# Fitting a minibinder to ribosomal protein bS20

How does a small protein grip a helical surface where acidic and basic side chains sit right beside nonpolar ones? Covering the nonpolar parts can also take water away from the charges, which then need new partners. This is the problem posed by our site on bS20, a small ribosomal subunit protein from Bacillota.

Target sequence: MANTKSAIKRAKTARKRQLRNASYKSAMKTAIKKFEAALAAGDRENLEATYRKAIRLIDKVATKGVIHPNTRDRKKSKLARKLNQALA

Starting minibinder: SELERLRRELETMALRLLFLEFAVSEGMRPLVKDVHRRAKRLERKLKRAPSVSPRDLREFRRIKREFRRVAREYEREKRRQ

Backbone model:
């Protein structure tokens, strides 16, 4: 006979974690889009701030285990290439 | 003008230092952040200045020298990988 009270508690905890992780991933995606928009618009004032925030959130999402370190490195490399190309 | 040229060089260096801050090893990162902060500070100062003072020119030369050192170390680390 399954422990229904314990199973319900575990399900609520898992759902709360899933929502938190989705929120982190969404914030990361938004930060990347803001950097790309600043880059495309030539918005030098916001370029540094958006770049730093995107890198910070990519690292945070990886630390939370939401993305693999390889995905983290790939995303950071892509942003770095875009910034470096704009410097040329 | 000399002032506009220095502003443009500082702006370019500041963006390159931003790239380098996240590209260098952790041991190098504090040095890169310091050079970046100094470049931005001087850029802001020169934005409001009517001309370049000898003291500001000396600081610009120091920042450029340190930027070149960091860039060379990054290139050396990149080649080893």
């Amino acid at each position: 006979m399954a422990n229904t009270k314990s199973a319900i508690k575990r399900a609520k905890t898992a759902r709360k974690r899933q929502l938190r992780n989705a929120s982190y991933k969404s914030a990361m995606k938004t930060a990347i889009k803001k950097f790309e928009a600043a880059l495309a618009a030539g918005d030098r004032e916001n370029l540094e701030a958006t770049y730093r925030k995107a890198i910070r959130l990519i690292d945070k999402v990886a630390t939370k285990g939401v993305i693999h370190p390889n995905t983290r490195d790939r995303k950071k490399s892509k942003l770095a290439r875009k910034l470096n190309q704009a410097l040329a | 003008s000399e002032l506009e040229r220095l502003r443009r060089e500082l702006e370019t260096m500041a963006l390159r230092l931003l790239f380098l801050e996240f590209a260098v090893s952790e041991g190098m990162r504090p040095l890169v952040k310091d050079v970046h902060r100094r470049a931005k500070r001087l850029e802001r100062k020169l934005k409001r200045a009517p001309s370049v003072s000898p003291r500001d020119l000396r600081e610009f030369r120091r920042i450029k020298r340190e930027f070149r050192r960091v860039a060379r170390e990054y290139e050396r680390e990149k080649r080893r990988q």

However plausible they look, all the structures and binding effects here are computed, not measured.

At the start, the binder's first helix lays Leu15, Arg16, Leu18, Phe19 and Phe22 across a target surface that includes Tyr51, Ala80, Leu83 and Leu87. Its Glu11 and Glu21 form salt bridges with the target's Arg44 and Arg52, respectively. From the second helix, His36 hydrogen-bonds to the target's Arg52, and Lys40 pairs with its Glu48. Each variant is made from the best design so far.

## The contact face of the first helix

E11A+E21S comes out far behind the starting design in the prediction. Alanine and serine are short and uncharged, so neither can keep the glutamates' salt bridges to the target's Arg44 and Arg52. The variant has no reliable modelled position on the target, and the effects of the two changes cannot be separated.

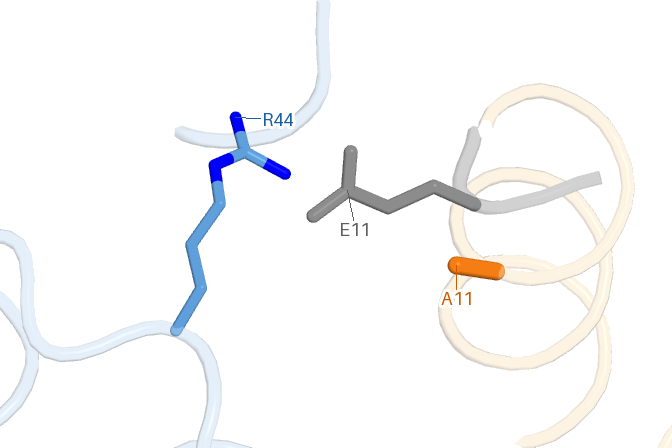
E11A beside the target's Arg44, with the old side chain in gray, the new one in orange and the target residue in blue. The close-ups each come from a single predicted structure, whose polar contacts are dashed; the description keeps to bonds found in a majority of the models.

R16K+F19Y is predicted to impair binding. The binder's Arg16 rests against the target's Leu87, and Phe19 against its Ala80 and Asn84. Both changes are conservative, keeping a positive charge and an aromatic ring, yet the binder's placement becomes uncertain, leaving no new contacts to explain the loss.

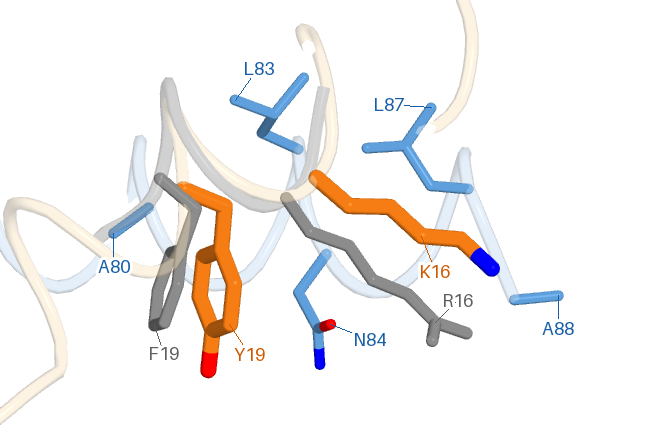
R16K+F19Y with the target's Ala80, Leu83, Asn84 and Leu87.

With L18H+F19L, the prediction falls far behind. The binder's Leu18 nestles among the target's Glu48, Tyr51, Arg52 and Leu83. Histidine would bring a polar ring into that space, while leucine at 19 removes the flat ring lying against the target's Ala80 and Asn84. Either could hurt, and no dependable complex emerges.

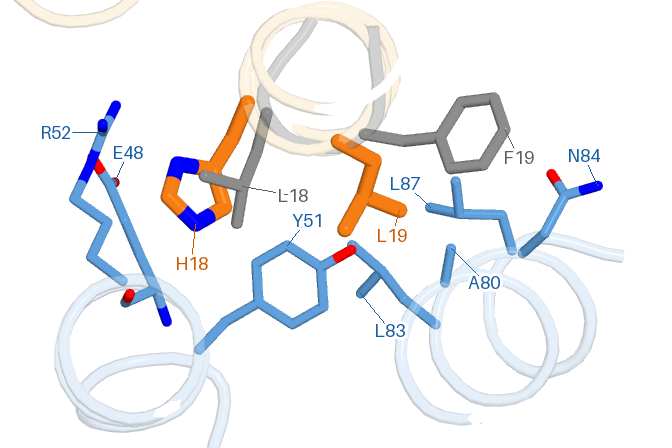
L18H+F19L laid onto the earlier design's pose, near the target's Tyr51, Arg52, Ala80 and Asn84.

F19Y+E43R comes out ahead in the prediction and becomes the best design so far. Tyr19 keeps phenylalanine's contacts with the target's Ala80 and Asn84. Position 43, on the binder's second helix, makes no lasting contact as either residue. Swapping its negative charge for a positive one may suit the target's acidic residues, but the contacts do not explain the gain or say which change supplies it.

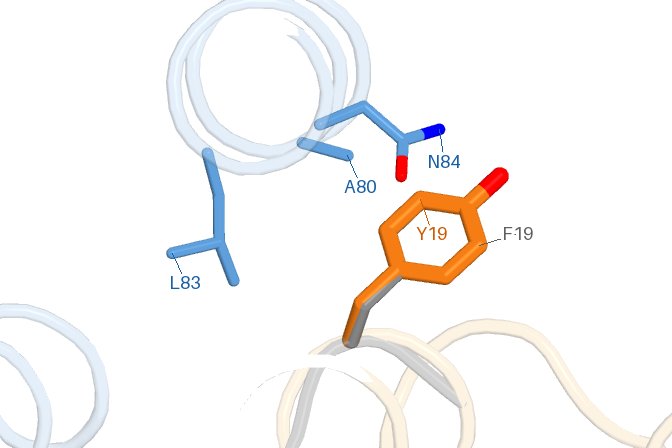
F19Y against the target's Ala80, Leu83 and Asn84.

## Around the target's Arg44 and Arg52

E11L is predicted to improve binding greatly, and it is carried forward. In the design it is made from, the binder's Glu11 touches the target's Arg44 but no longer forms a salt bridge. Leucine keeps that contact, plausibly offering a better match to the hydrocarbon stem of arginine with no charge to strip of water. Elsewhere, the binder's Thr12 gains a hydrogen bond to Arg44, and its Lys40 is no longer close to the target's similarly charged Arg52. The binder's Phe22 also shifts from the target's Tyr51 and Ile55 to Ser77 and Ala80.

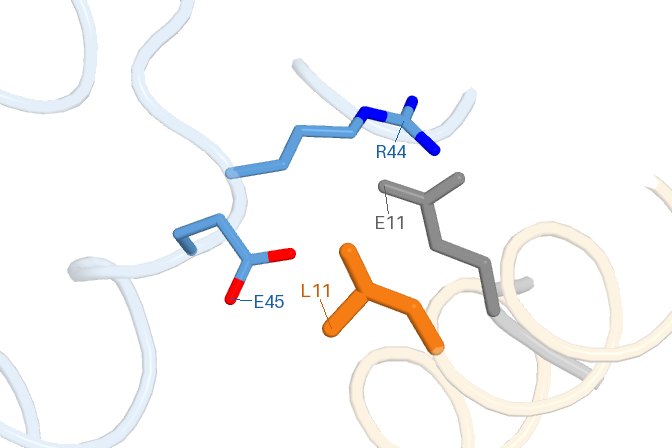
E11L next to the target's Arg44 and Glu45.

L18M+E21R lands far behind in the prediction, with no trustworthy bound arrangement. Arginine at 21 replaces the acidic partner of the target's Arg52 with a charge that could repel it. Methionine trades the compact branching of the binder's Leu18 for a more flexible chain, which may add to the cost.

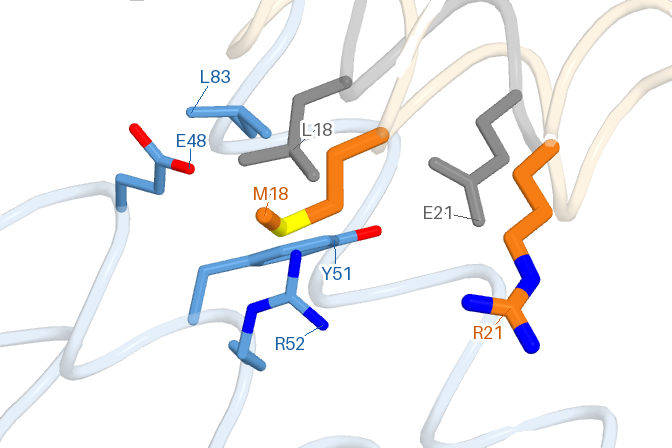
L18M+E21R among the target's Glu48, Tyr51, Arg52 and Leu83.

K40R leaves predicted binding about level and is not kept. Arginine preserves lysine's salt bridge to the target's Glu48 and also touches its Arg52, bringing like charges together. Meanwhile the binder's Glu21 loses its bridge to Arg52, and its Leu18 loses contact with the target's Leu83. The gains and losses may simply cancel.

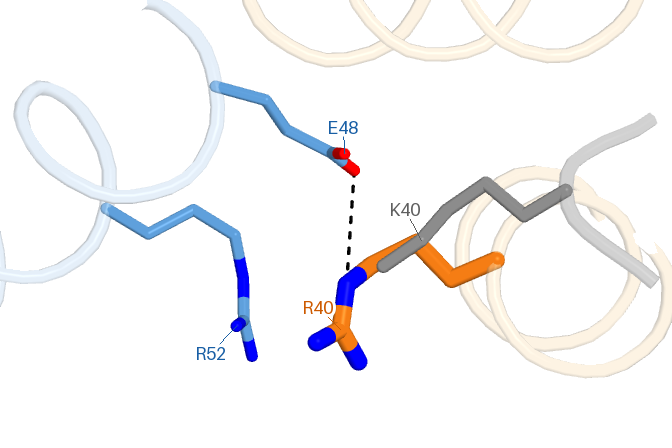
K40R beside the target's Glu48 and Arg52.

## The edges of the interface

A23M comes out behind in the prediction. Neither alanine nor the larger methionine makes steady contact with the target from this spot on the first helix. The neighboring Phe22 gains a contact with the target's Lys76, which offers no clear reason for the setback.

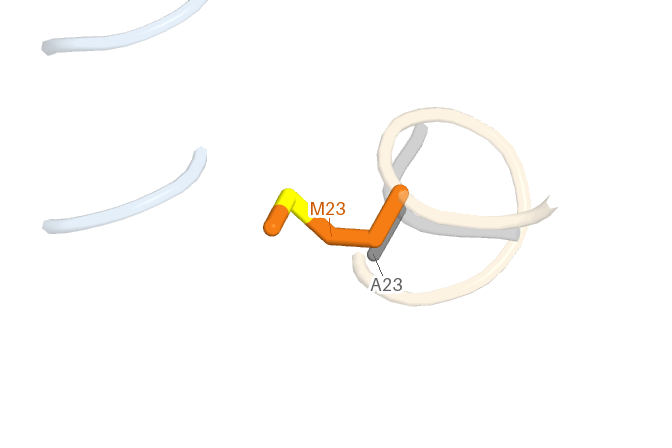
A23M on the binder, with no target residue close enough to be drawn.

K40R+R43E is predicted to weaken binding. Position 40 keeps its salt bridge to the target's Glu48. In the best design so far, however, the binder's Arg43 now pairs with the target's Glu45, and glutamate puts acid next to acid instead. Since K40R alone is neutral, that reversal is the likely cause, even though the binder's Arg7 picks up a bridge to Glu45.

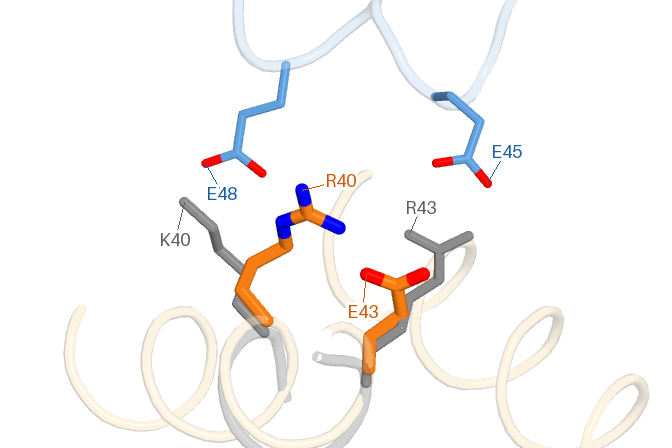
K40R+R43E with the target's Glu45 and Glu48.

## Packing along the first helix

L11Y+F22N drops far behind in the prediction, and the binder cannot be placed with confidence. Tyrosine may be too bulky for the spot where leucine meets the target's Arg44. At 22, small, polar asparagine gives up the broad ring that covers the target's Ser77 and Ala80. Either change could be responsible.

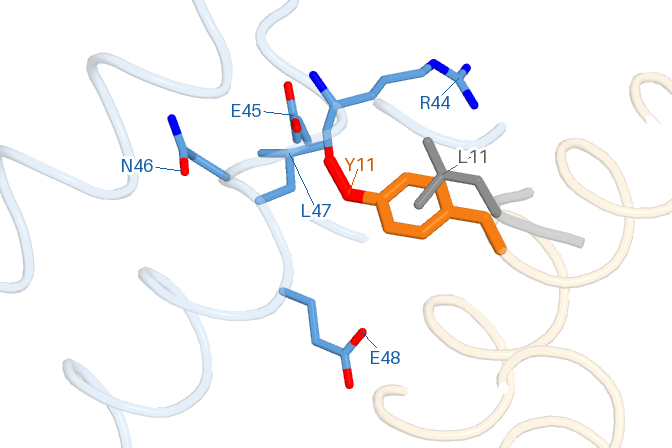
L11Y near the target's Arg44, Glu45, Leu47 and Glu48.

L11D is predicted to impair binding severely. Short, charged aspartate only grazes the target's Arg44, so opposite charges alone do not guarantee a useful pair. The shifts that came with leucine also reverse: the binder's Thr12 loses its hydrogen bond, its Phe22 returns to the target's Tyr51 and Ile55, and its Lys40 again sits near the target's Arg52.

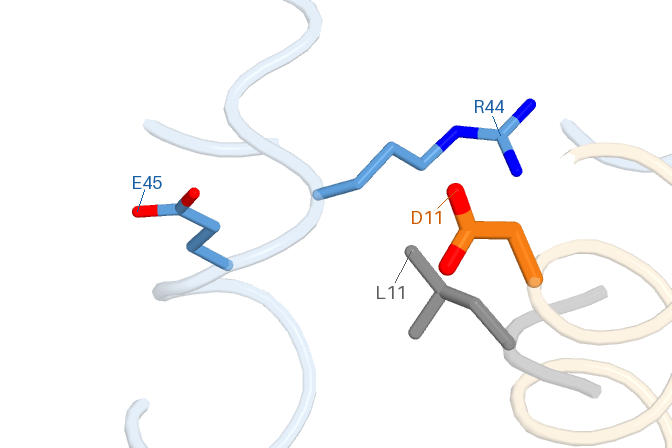
L11D alongside the target's Arg44 and Glu45.

For L18F+K47Y, the predicted loss is large and the docking uncertain. Phenylalanine may crowd the space that leucine fills by the target's Tyr51 and Leu83. On the binder's second helix, neutral tyrosine cannot maintain the salt bridge from Lys47 to the target's Glu45, so shape and charge are both suspects.

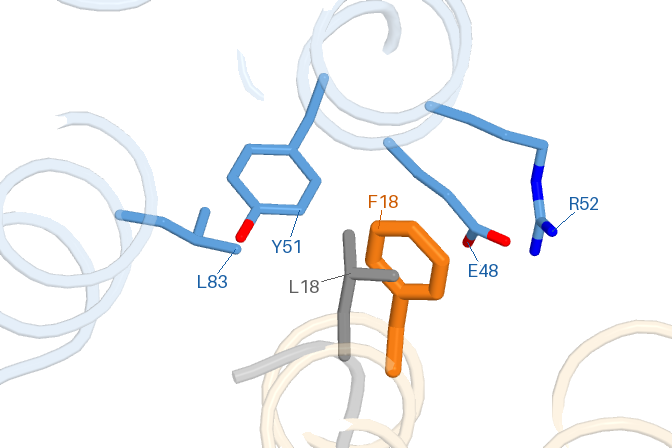
L18F surrounded by the target's Glu48, Tyr51, Arg52 and Leu83.

L11V comes out far behind in the prediction. Valine still touches the target's Arg44, while the binder's Lys40 approaches the positive Arg52 of the target and the binder's Arg43 gains a bridge to Glu48. Being nonpolar is apparently not enough at position 11. Valine is shorter than leucine and branches next to the backbone, which suits a helix less well, so reach and shape probably matter too.

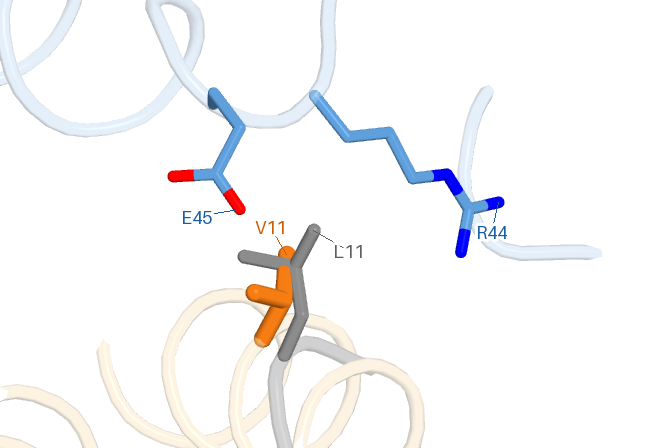
L11V by the target's Arg44 and Glu45.

## Facing the target's C-terminal helix

R16Y makes essentially no difference to the prediction and is not retained. Tyrosine lies against the target's Leu87 as arginine does, but loses the hydrogen bond to its backbone. The binder's Tyr19 gains contact with the target's Leu83. That hydrogen bond may be dispensable, or the extra packing may offset its loss.

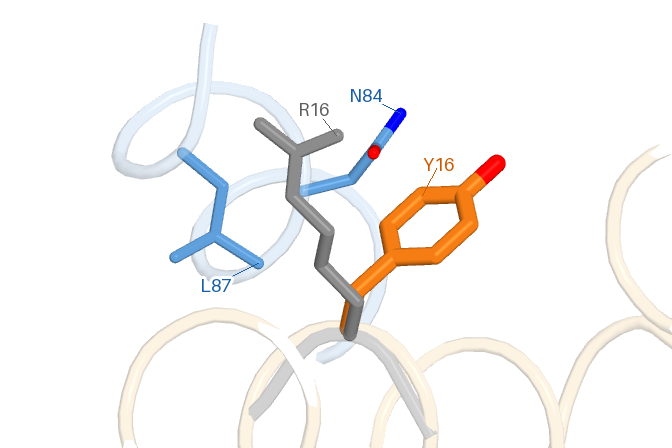
R16Y with the target's Asn84 and Leu87.

Y19K+E21N sharply impairs predicted binding, leaving no convincing model of the complex. Flexible, charged lysine is probably a poor substitute for the ring against the target's Ala80 and Asn84. Asparagine also lacks the charge that pairs the binder's Glu21 with the target's Arg52, so the blame cannot be assigned to one position.

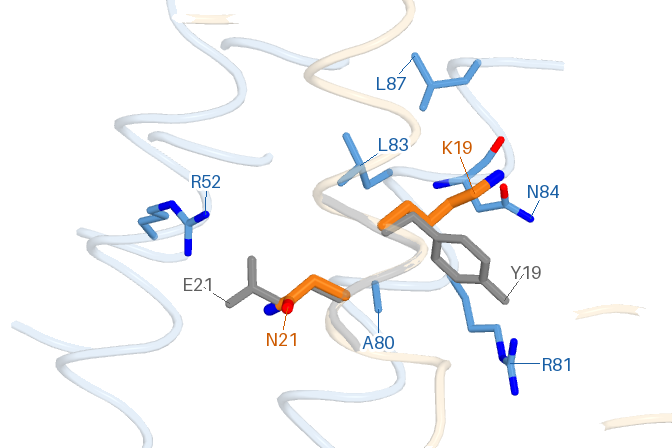
Y19K+E21N laid onto the earlier design's pose, with the target's Arg52, Ala80, Arg81 and Asn84.

L18I+Y19E trails by a wide margin in the prediction. Isoleucine keeps leucine's size but moves its branch point, which could spoil the fit beside the target's Tyr51. Glutamate would put a charge where tyrosine covers the target's Ala80. With the bound geometry unresolved, both explanations remain tentative.

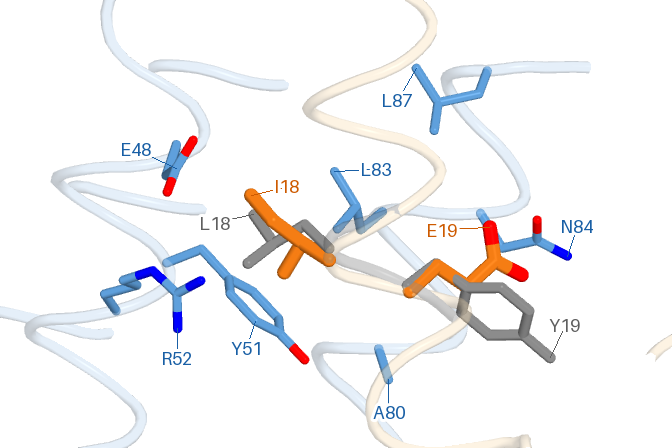
L18I+Y19E laid onto the earlier design's pose, among the target's Glu48, Tyr51, Ala80 and Asn84.

F22L+K47R is predicted to bind much less well. Leucine offers less surface than phenylalanine to the target's Ser77 and Ala80, and arginine keeps the charge that pairs with its Glu45 but presents it differently. These look like mild changes, yet no reliable complex is available to show which one matters.

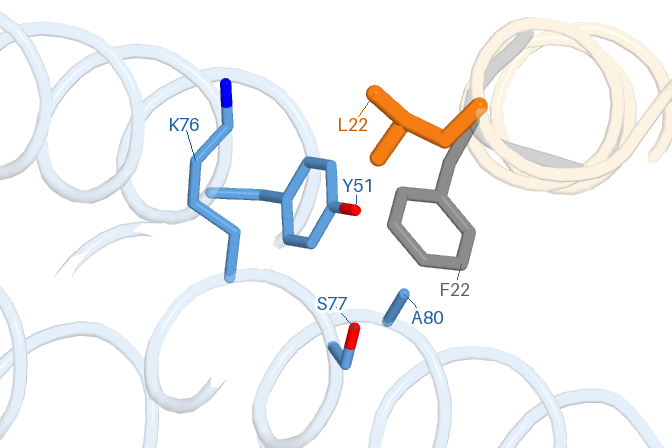
F22L near the target's Tyr51, Lys76, Ser77 and Ala80.

## The second helix opposite the target's Glu48 and Arg52

H36Y+K40R comes out ahead in the prediction, and both changes are kept. Going into this variant, the binder's His36 hydrogen-bonds to the target's Glu48. Tyrosine hydrogen-bonds to both Glu48 and Arg52 and rests against them, while Arg40 keeps the Glu48 salt bridge and touches Arg52 despite their shared charge. The binder's Leu11 also extends its contact to the target's Glu45 and Glu48.

As with K40R alone, the binder's Glu21 loses its salt bridge and its Leu18 parts from the target's Leu83. Because that single change is neutral, the gain probably comes from tyrosine's longer reach and broader ring, either independently or in partnership with Arg40.

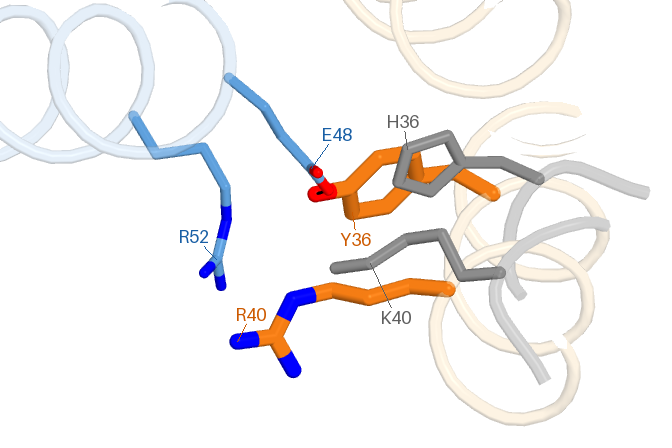
H36Y+K40R opposite the target's Glu48 and Arg52.

## The whole interface

The best design overall carries E11L+F19Y+H36Y+K40R+E43R. It comes out far ahead of the start in the prediction, with a confidently modelled interface.

Final sequence: SELERLRRELLTMALRLLYLEFAVSEGMRPLVKDVYRRARRLRRKLKRAPSVSPRDLREFRRIKREFRRVAREYEREKRRQ

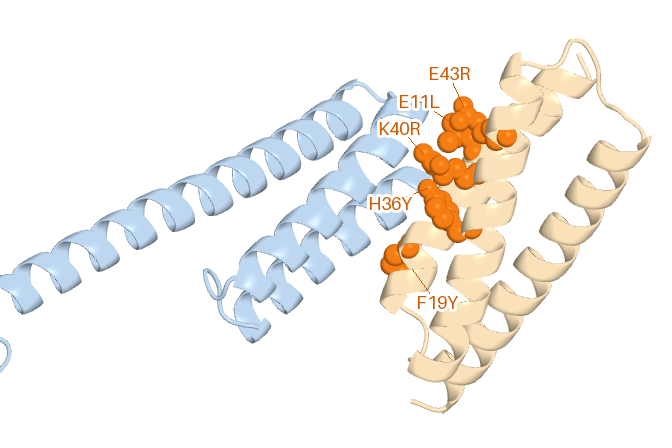
The final complex, with the target in pale blue, the binder in pale orange and side chains that differ from the start as orange spheres.

Along the binder's first helix, the predictions favor a stripe of leucines and aromatic rings. The clearest preference is for leucine at 11, against the target's Arg44, with Thr12 adding a hydrogen bond. Leu15 spans the target's Arg44, Leu47, Glu48 and Leu87, Leu18 sits by its Tyr51, and Tyr19 and Phe22 cover the surface around its Ala80. Position 16 accepts arginine or tyrosine. Positions 12 and 15 are never varied, and 18, 19 and 22 only in paired changes, so their individual needs are less certain.

On the second helix, the predictions favor partners for the target's charges: Tyr36 linking its Glu48 and Arg52, a basic residue at 40 for its Glu48, and Arg43 for its Glu45. They argue against acidic or shorter side chains at 11, an acid at 43 and methionine at 23. They also suggest caution in replacing Leu18, Phe22 or the ring at 19, since every variant that does so falls far behind in predicted binding.